# Mutating a minibinder against a bacterial peptidyl-prolyl cis-trans isomerase

Target, a bacterial peptidyl-prolyl cis-trans isomerase: MTQSVQPDSLVTLHYRIALENGQPLISTFEGTPATLQMGAGELLPSLERMLAGLPVGTHQQFTLAPEDAFGPYNPELVEHVKREHMPEEEIEAMTIMEFGAPDGTRYSGLVREINDAFAVVDFNHPLAGKTIRFEVDIIGVV

Starting binder: GFFDIRKLSPRDALLFYGLREVSIERFIKSKQYRIFAINAMLVILEEIGDDESFKKLKKEFEELKKEVLQ

Every structure, and every verdict on whether binding rises, falls or holds, is computed rather than measured.

## Step 1

Q: Does isoleucine in place of the binder's Phe3 tend to improve or spoil binding?

A: It tends to spoil predicted binding, so the starting design remains the current lead. Phe3 lies against target Gly100 and Ala101, with a backbone hydrogen bond to Gly100. The variant cannot be placed reliably, but a flat ring may suit these small residues better than a branched chain.

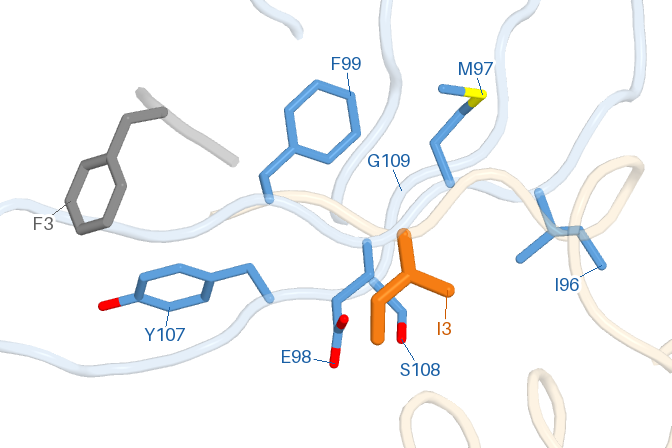
Isoleucine (orange) in place of Phe3 (gray), overlaid on the earlier pose, with target residues including Glu98, Phe99 and Tyr107 in blue. Only one of the repeated predictions is pictured each time, with dashes for its possible hydrogen bonds; only those that persist from model to model count as bonds in the text.

## Step 2

Q: Are serine in place of binder Ile24 and aspartate in place of Ser53 a gain or a loss?

A: A large predicted gain, and both enter the current lead. Ile24 had no stable partner, whereas Ser24 meets target Glu42 and neighbouring binder Ser23 gains a backbone hydrogen bond to target Gly41. Ser53 only grazed target Glu92; Asp53, despite that nearby negative charge, contacts target Ala93 and Met94 and hydrogen-bonds to the Ala93 backbone. Either mutation, or both, could be responsible.

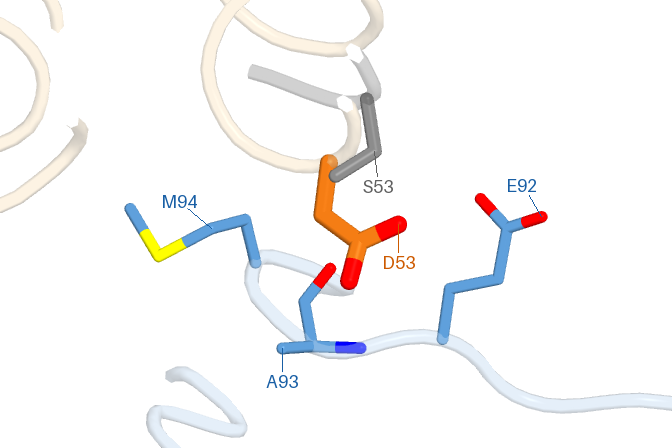
Aspartate in place of Ser53, beside target Glu92, Ala93 and Met94.

## Step 3

Q: With alanine in place of binder Val22 and methionine in place of Ile48, would binding suffer?

A: Yes, it is predicted to suffer, and neither is kept. Position 22 loses its faint contact with target Gly41, and binder Ser23 loses its bond there. Met48 retains target Met94 but misses Arg112, which isoleucine reached. The cost may arise at either site.

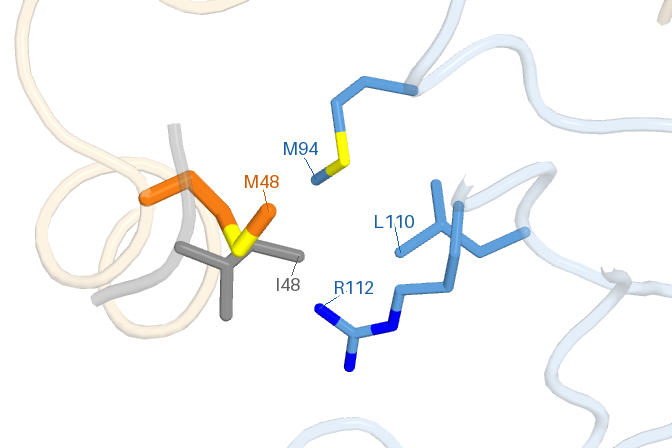
Methionine in place of Ile48, near target Met94, Leu110 and Arg112.

## Step 4

Q: Does the binder gain or lose affinity with tyrosine in place of its Ile44?

A: It gains predicted affinity and becomes the current lead. Ile44, in the third helix, rested against target Pro126. Tyrosine keeps that contact, adds target Leu110 and hydrogen-bonds to Arg112 and Asp122. A ring tipped with a hydroxyl probably suits this patch, where nonpolar surface borders charged groups.

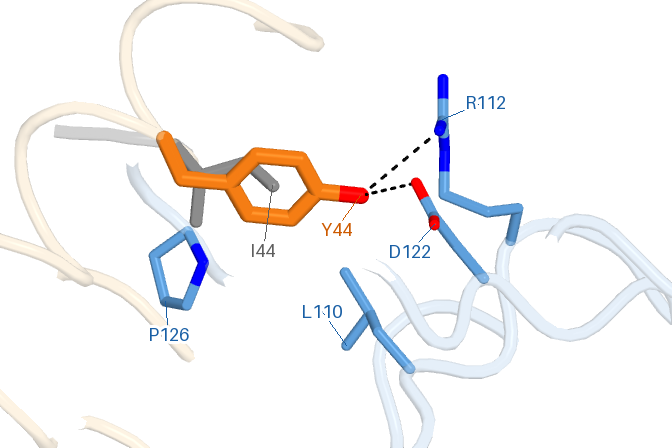
Tyrosine in place of Ile44, among target Leu110, Arg112, Asp122 and Pro126.

## Step 5

Q: Do serine in place of binder Phe2 and isoleucine in place of Arg26 reduce affinity?

A: Yes, computed affinity decreases, and both are dropped. Phe2 nestles against target Phe99 and Phe123, while serine merely brushes Gly100 and Pro102. Ile26 touches target Gly41 and Glu42 but cannot make arginine's salt bridge to Glu42. Either the lost aromatic contact or the lost charge pair could matter.

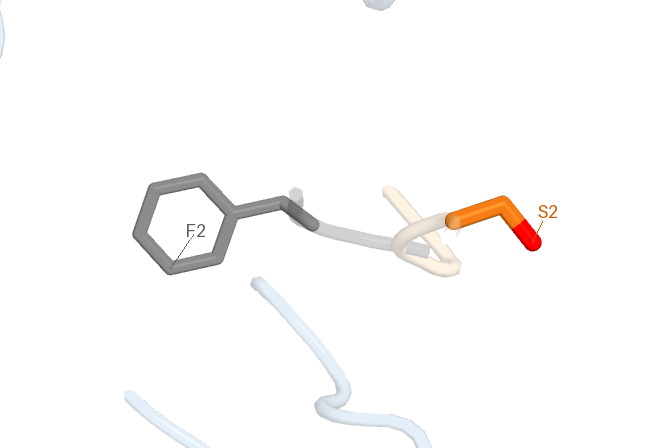
Serine in place of Phe2, with the old binder overlaid on the new pose and no target residue near enough to draw.

## Step 6

Q: Do methionine in place of binder Lys7 and methionine in place of Asn39 damage the interface?

A: Yes, predicted binding suffers badly, and the current lead stands. Lys7 makes a salt bridge with target Glu89 and a hydrogen bond to the Glu90 backbone; Asn39 bonds to the backbone of target Leu25. Methionine lacks the polar groups for these roles, but with no dependable structure for the variant, this explanation is tentative.

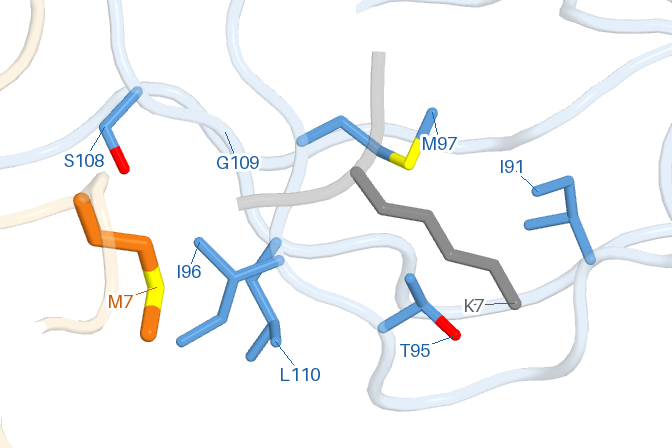
Methionine in place of Lys7, overlaid on the earlier pose near target Ile91, Thr95 and Met97.

## Step 7

Q: Do methionine in place of binder Leu8 and glutamine in place of Ala40 improve or spoil binding?

A: They spoil modelled binding severely and are discarded. Leu8 lies along target Ile96, Met97 and Glu98, with a backbone hydrogen bond to Ile96; methionine retains only nonpolar contact with Ile96. Gln40 touches target Leu127 as alanine did, but binder Phe36 loses that partner. A loosened loop, a crowded helix or both may be responsible.

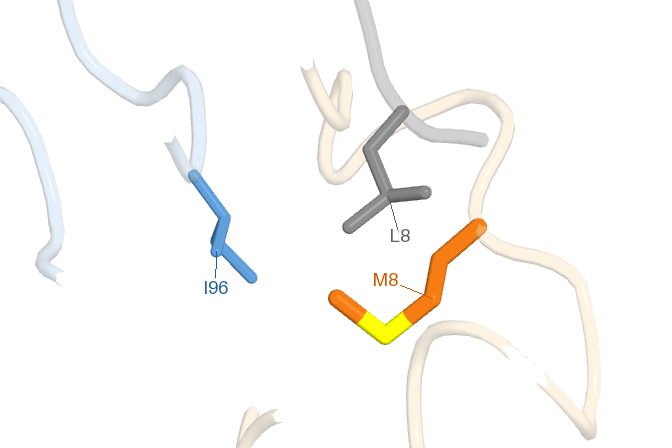
Methionine in place of Leu8 beside target Ile96, with the old binder overlaid on the new pose.

## Step 8

Q: Is threonine in place of binder Phe54 a gain or a loss?

A: Seemingly a gain in predicted binding, and it joins the current lead. Both side chains touch target Met94 from the fourth helix, so local contacts do not explain the result. Farther away, binder Phe2 picks up target Glu79 and Val81, while some other contacts lapse.

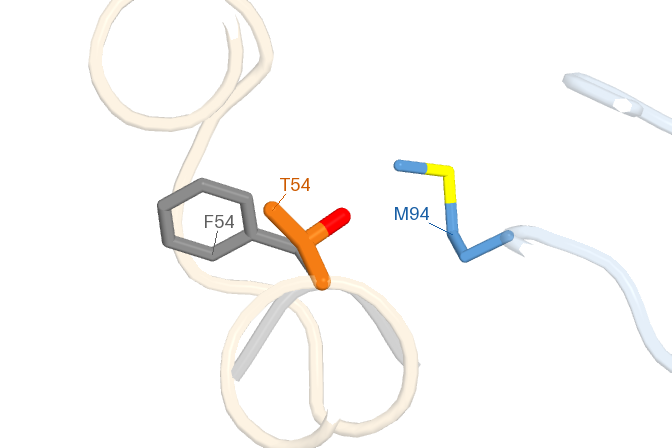
Threonine in place of Phe54, beside target Met94.

## Step 9

Q: With threonine in place of binder Phe27, would binding suffer?

A: No, it is expected to hold steady, and the current lead keeps Phe27. Either residue meets target Glu42 from the second helix, suggesting that this contact needs no ring.

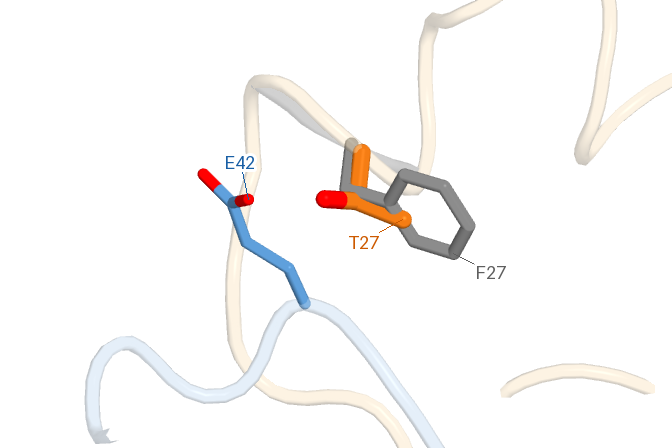
Threonine in place of Phe27, beside target Glu42.

## Step 10

Q: Does tryptophan in place of binder Asp53 gain or lose affinity?

A: Neither; predicted affinity is about unchanged, and Asp53 stays. Tryptophan keeps target Met94, adds contact with Glu92 and Ala93, and removes the negative charge beside Glu92. That this brings no clear benefit suggests a tolerant position.

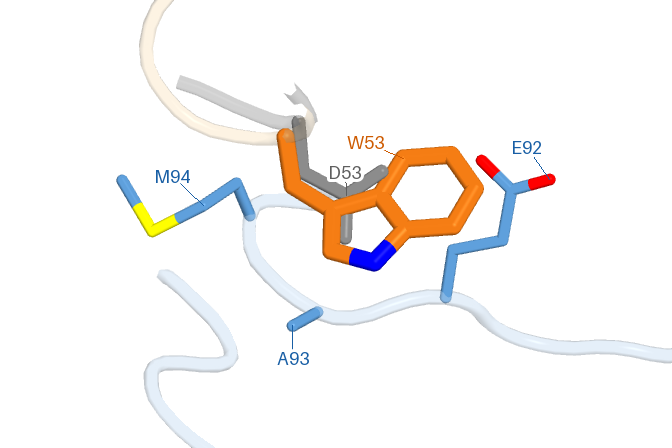
Tryptophan in place of Asp53, beside target Glu92, Ala93 and Met94.

## Step 11

Q: Do asparagine in place of binder Phe2 and phenylalanine in place of Glu21 reduce affinity?

A: Yes, modelled affinity decreases, so neither is kept. Asn2 touches target Pro102, abandoning the ring's site among Glu79, Val81, Phe99 and Phe123. Phe21 rests against target Leu44, Phe70 and His125, where glutamate made only light contact. As in step 5, losing Phe2 is a plausible cause, but neither step isolates it.

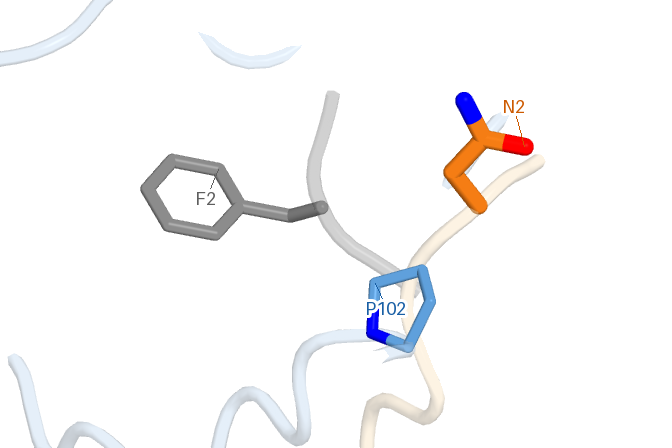
Asparagine in place of Phe2 near target Pro102, with the old binder overlaid on the new pose.

## Step 12

Q: Does leucine in place of binder Phe16 damage the interface?

A: No, predicted binding holds, and the current lead is unchanged. From the first helix, leucine reaches target Glu98 and Ser108 just as phenylalanine does, so a smaller nonpolar side chain appears sufficient.

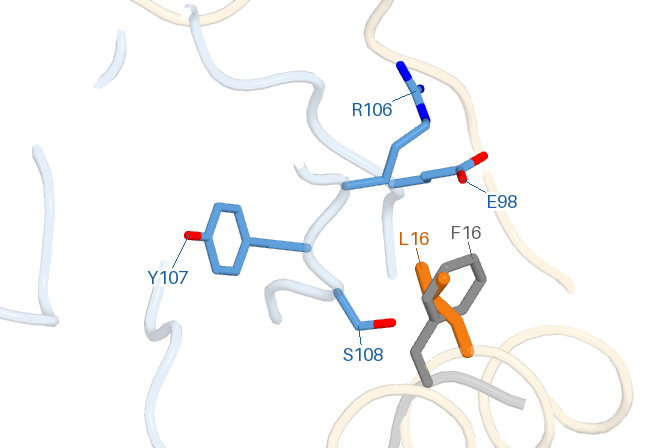
Leucine in place of Phe16, near target Glu98, Arg106, Tyr107 and Ser108.

## Step 13

Q: Does histidine in place of binder Gly18 tend to improve or spoil binding?

A: It is predicted to do neither, and Gly18 stays. This loop glycine has no stable target contact, and histidine only skims target His125, probably too lightly to matter.

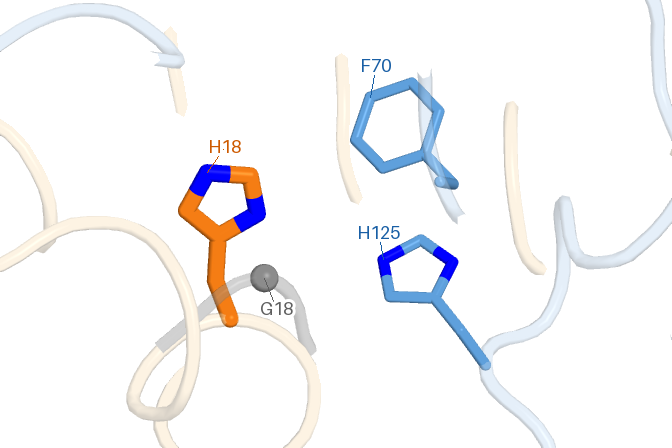
Histidine in place of Gly18, near target Phe70 and His125.

## Step 14

Q: Is methionine in place of binder Glu21 a gain or a loss?

A: A large predicted loss, so Glu21 remains. Both residues only graze target Leu44 and Phe70, with glutamate also brushing Pro45, which hardly explains the drop. Elsewhere, binder Phe2 loses target Glu79 and Val81, and binder Phe3 loses packing against target Gly100, so the binder may sit differently overall.

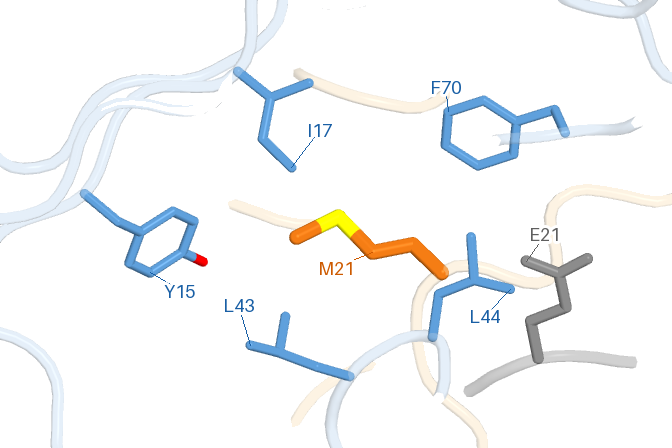
Methionine in place of Glu21 near target Leu43, Leu44 and Phe70, with the old binder overlaid on the new pose.

## Step 15

Q: With phenylalanine in place of binder Ile48, would binding suffer?

A: No, computed binding holds steady, and Ile48 is retained. The ring preserves contact with target Met94 and Arg112 and adds Leu110. The site apparently has room for extra bulk without rewarding it.

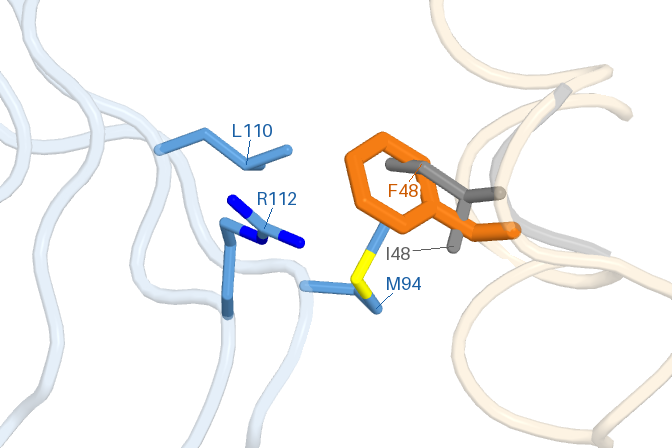
Phenylalanine in place of Ile48, among target Met94, Leu110 and Arg112.

## Step 16

Q: Does the binder gain or lose affinity with glycine in place of its Val22?

A: Neither; predicted affinity stays about level, and Val22 remains. Valine leans on target Leu43, while glycine just brushes Pro45, so this side chain seems dispensable. That hints at Met48 as the problem in step 3, although the current lead differed then.

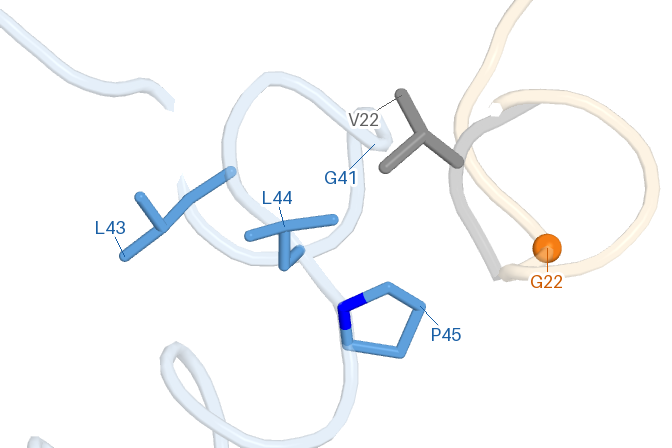
Glycine in place of Val22, near target Gly41, Leu43, Leu44 and Pro45.

## Step 17

Q: Does tyrosine in place of binder Leu57 reduce affinity?

A: Yes, predicted affinity decreases, and Leu57 stays. Leucine sits against target Met94 and Ile96. Tyrosine adds target Thr95, Leu110 and a hydrogen bond to the Ile96 backbone, yet binder Phe61 loses its hold on target Ile96. The larger ring may win its contacts at a neighbour's expense.

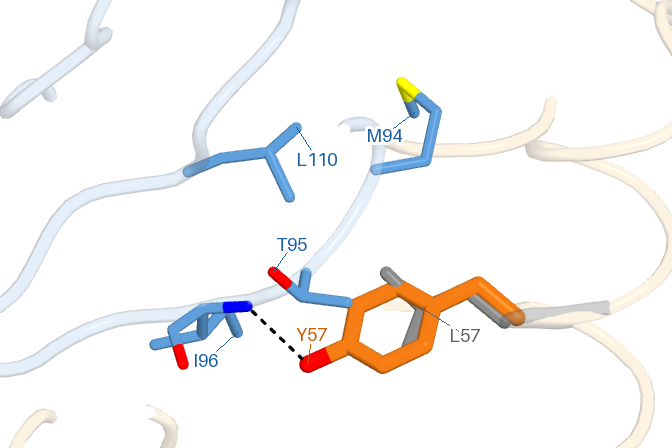
Tyrosine in place of Leu57, among target Met94, Thr95, Ile96 and Leu110.

## The resulting design

The best design carries serine in place of Ile24, tyrosine in place of Ile44, aspartate in place of Ser53 and threonine in place of Phe54. It is predicted to bind far better than the start, with a confidently modelled interface.

Final binder: GFFDIRKLSPRDALLFYGLREVSSERFIKSKQYRIFAINAMLVYLEEIGDDEDTKKLKKEFEELKKEVLQ

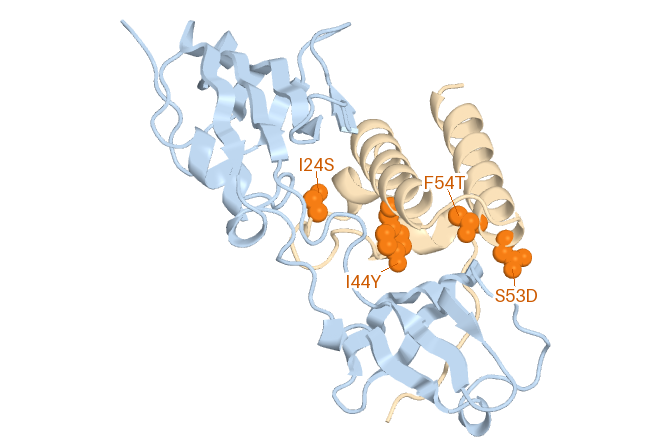
The final complex, with the target pale blue, the binder pale orange and the mutated side chains as orange spheres.

## What this target wants

The predictions favor a binder whose opening loop pairs its backbone with target Ile96, Glu98 and Gly100. They favor keeping binder Phe3 and, less certainly because they changed only in pairs, aromatic Phe2, positive Lys7 and nonpolar Leu8.

In the binder's third helix, the clearest preference is tyrosine at 44, combining nonpolar contact with hydrogen bonds to target Arg112 and Asp122. Polar Asn39 and small Ala40 look worth preserving, again on paired evidence. Binder Ser24, beside target Gly41 and Glu42, is favored together with Asp53. Around target Met94, moderate size does well: threonine at binder position 54 and leucine at 57.

Binder positions 16, 18, 22, 27, 48 and 53 each tolerate a substitution without predicted gain. The predictions argue against a nonpolar replacement for binder Glu21, tyrosine at 57, and mutations that disturb the opening loop's backbone pairing.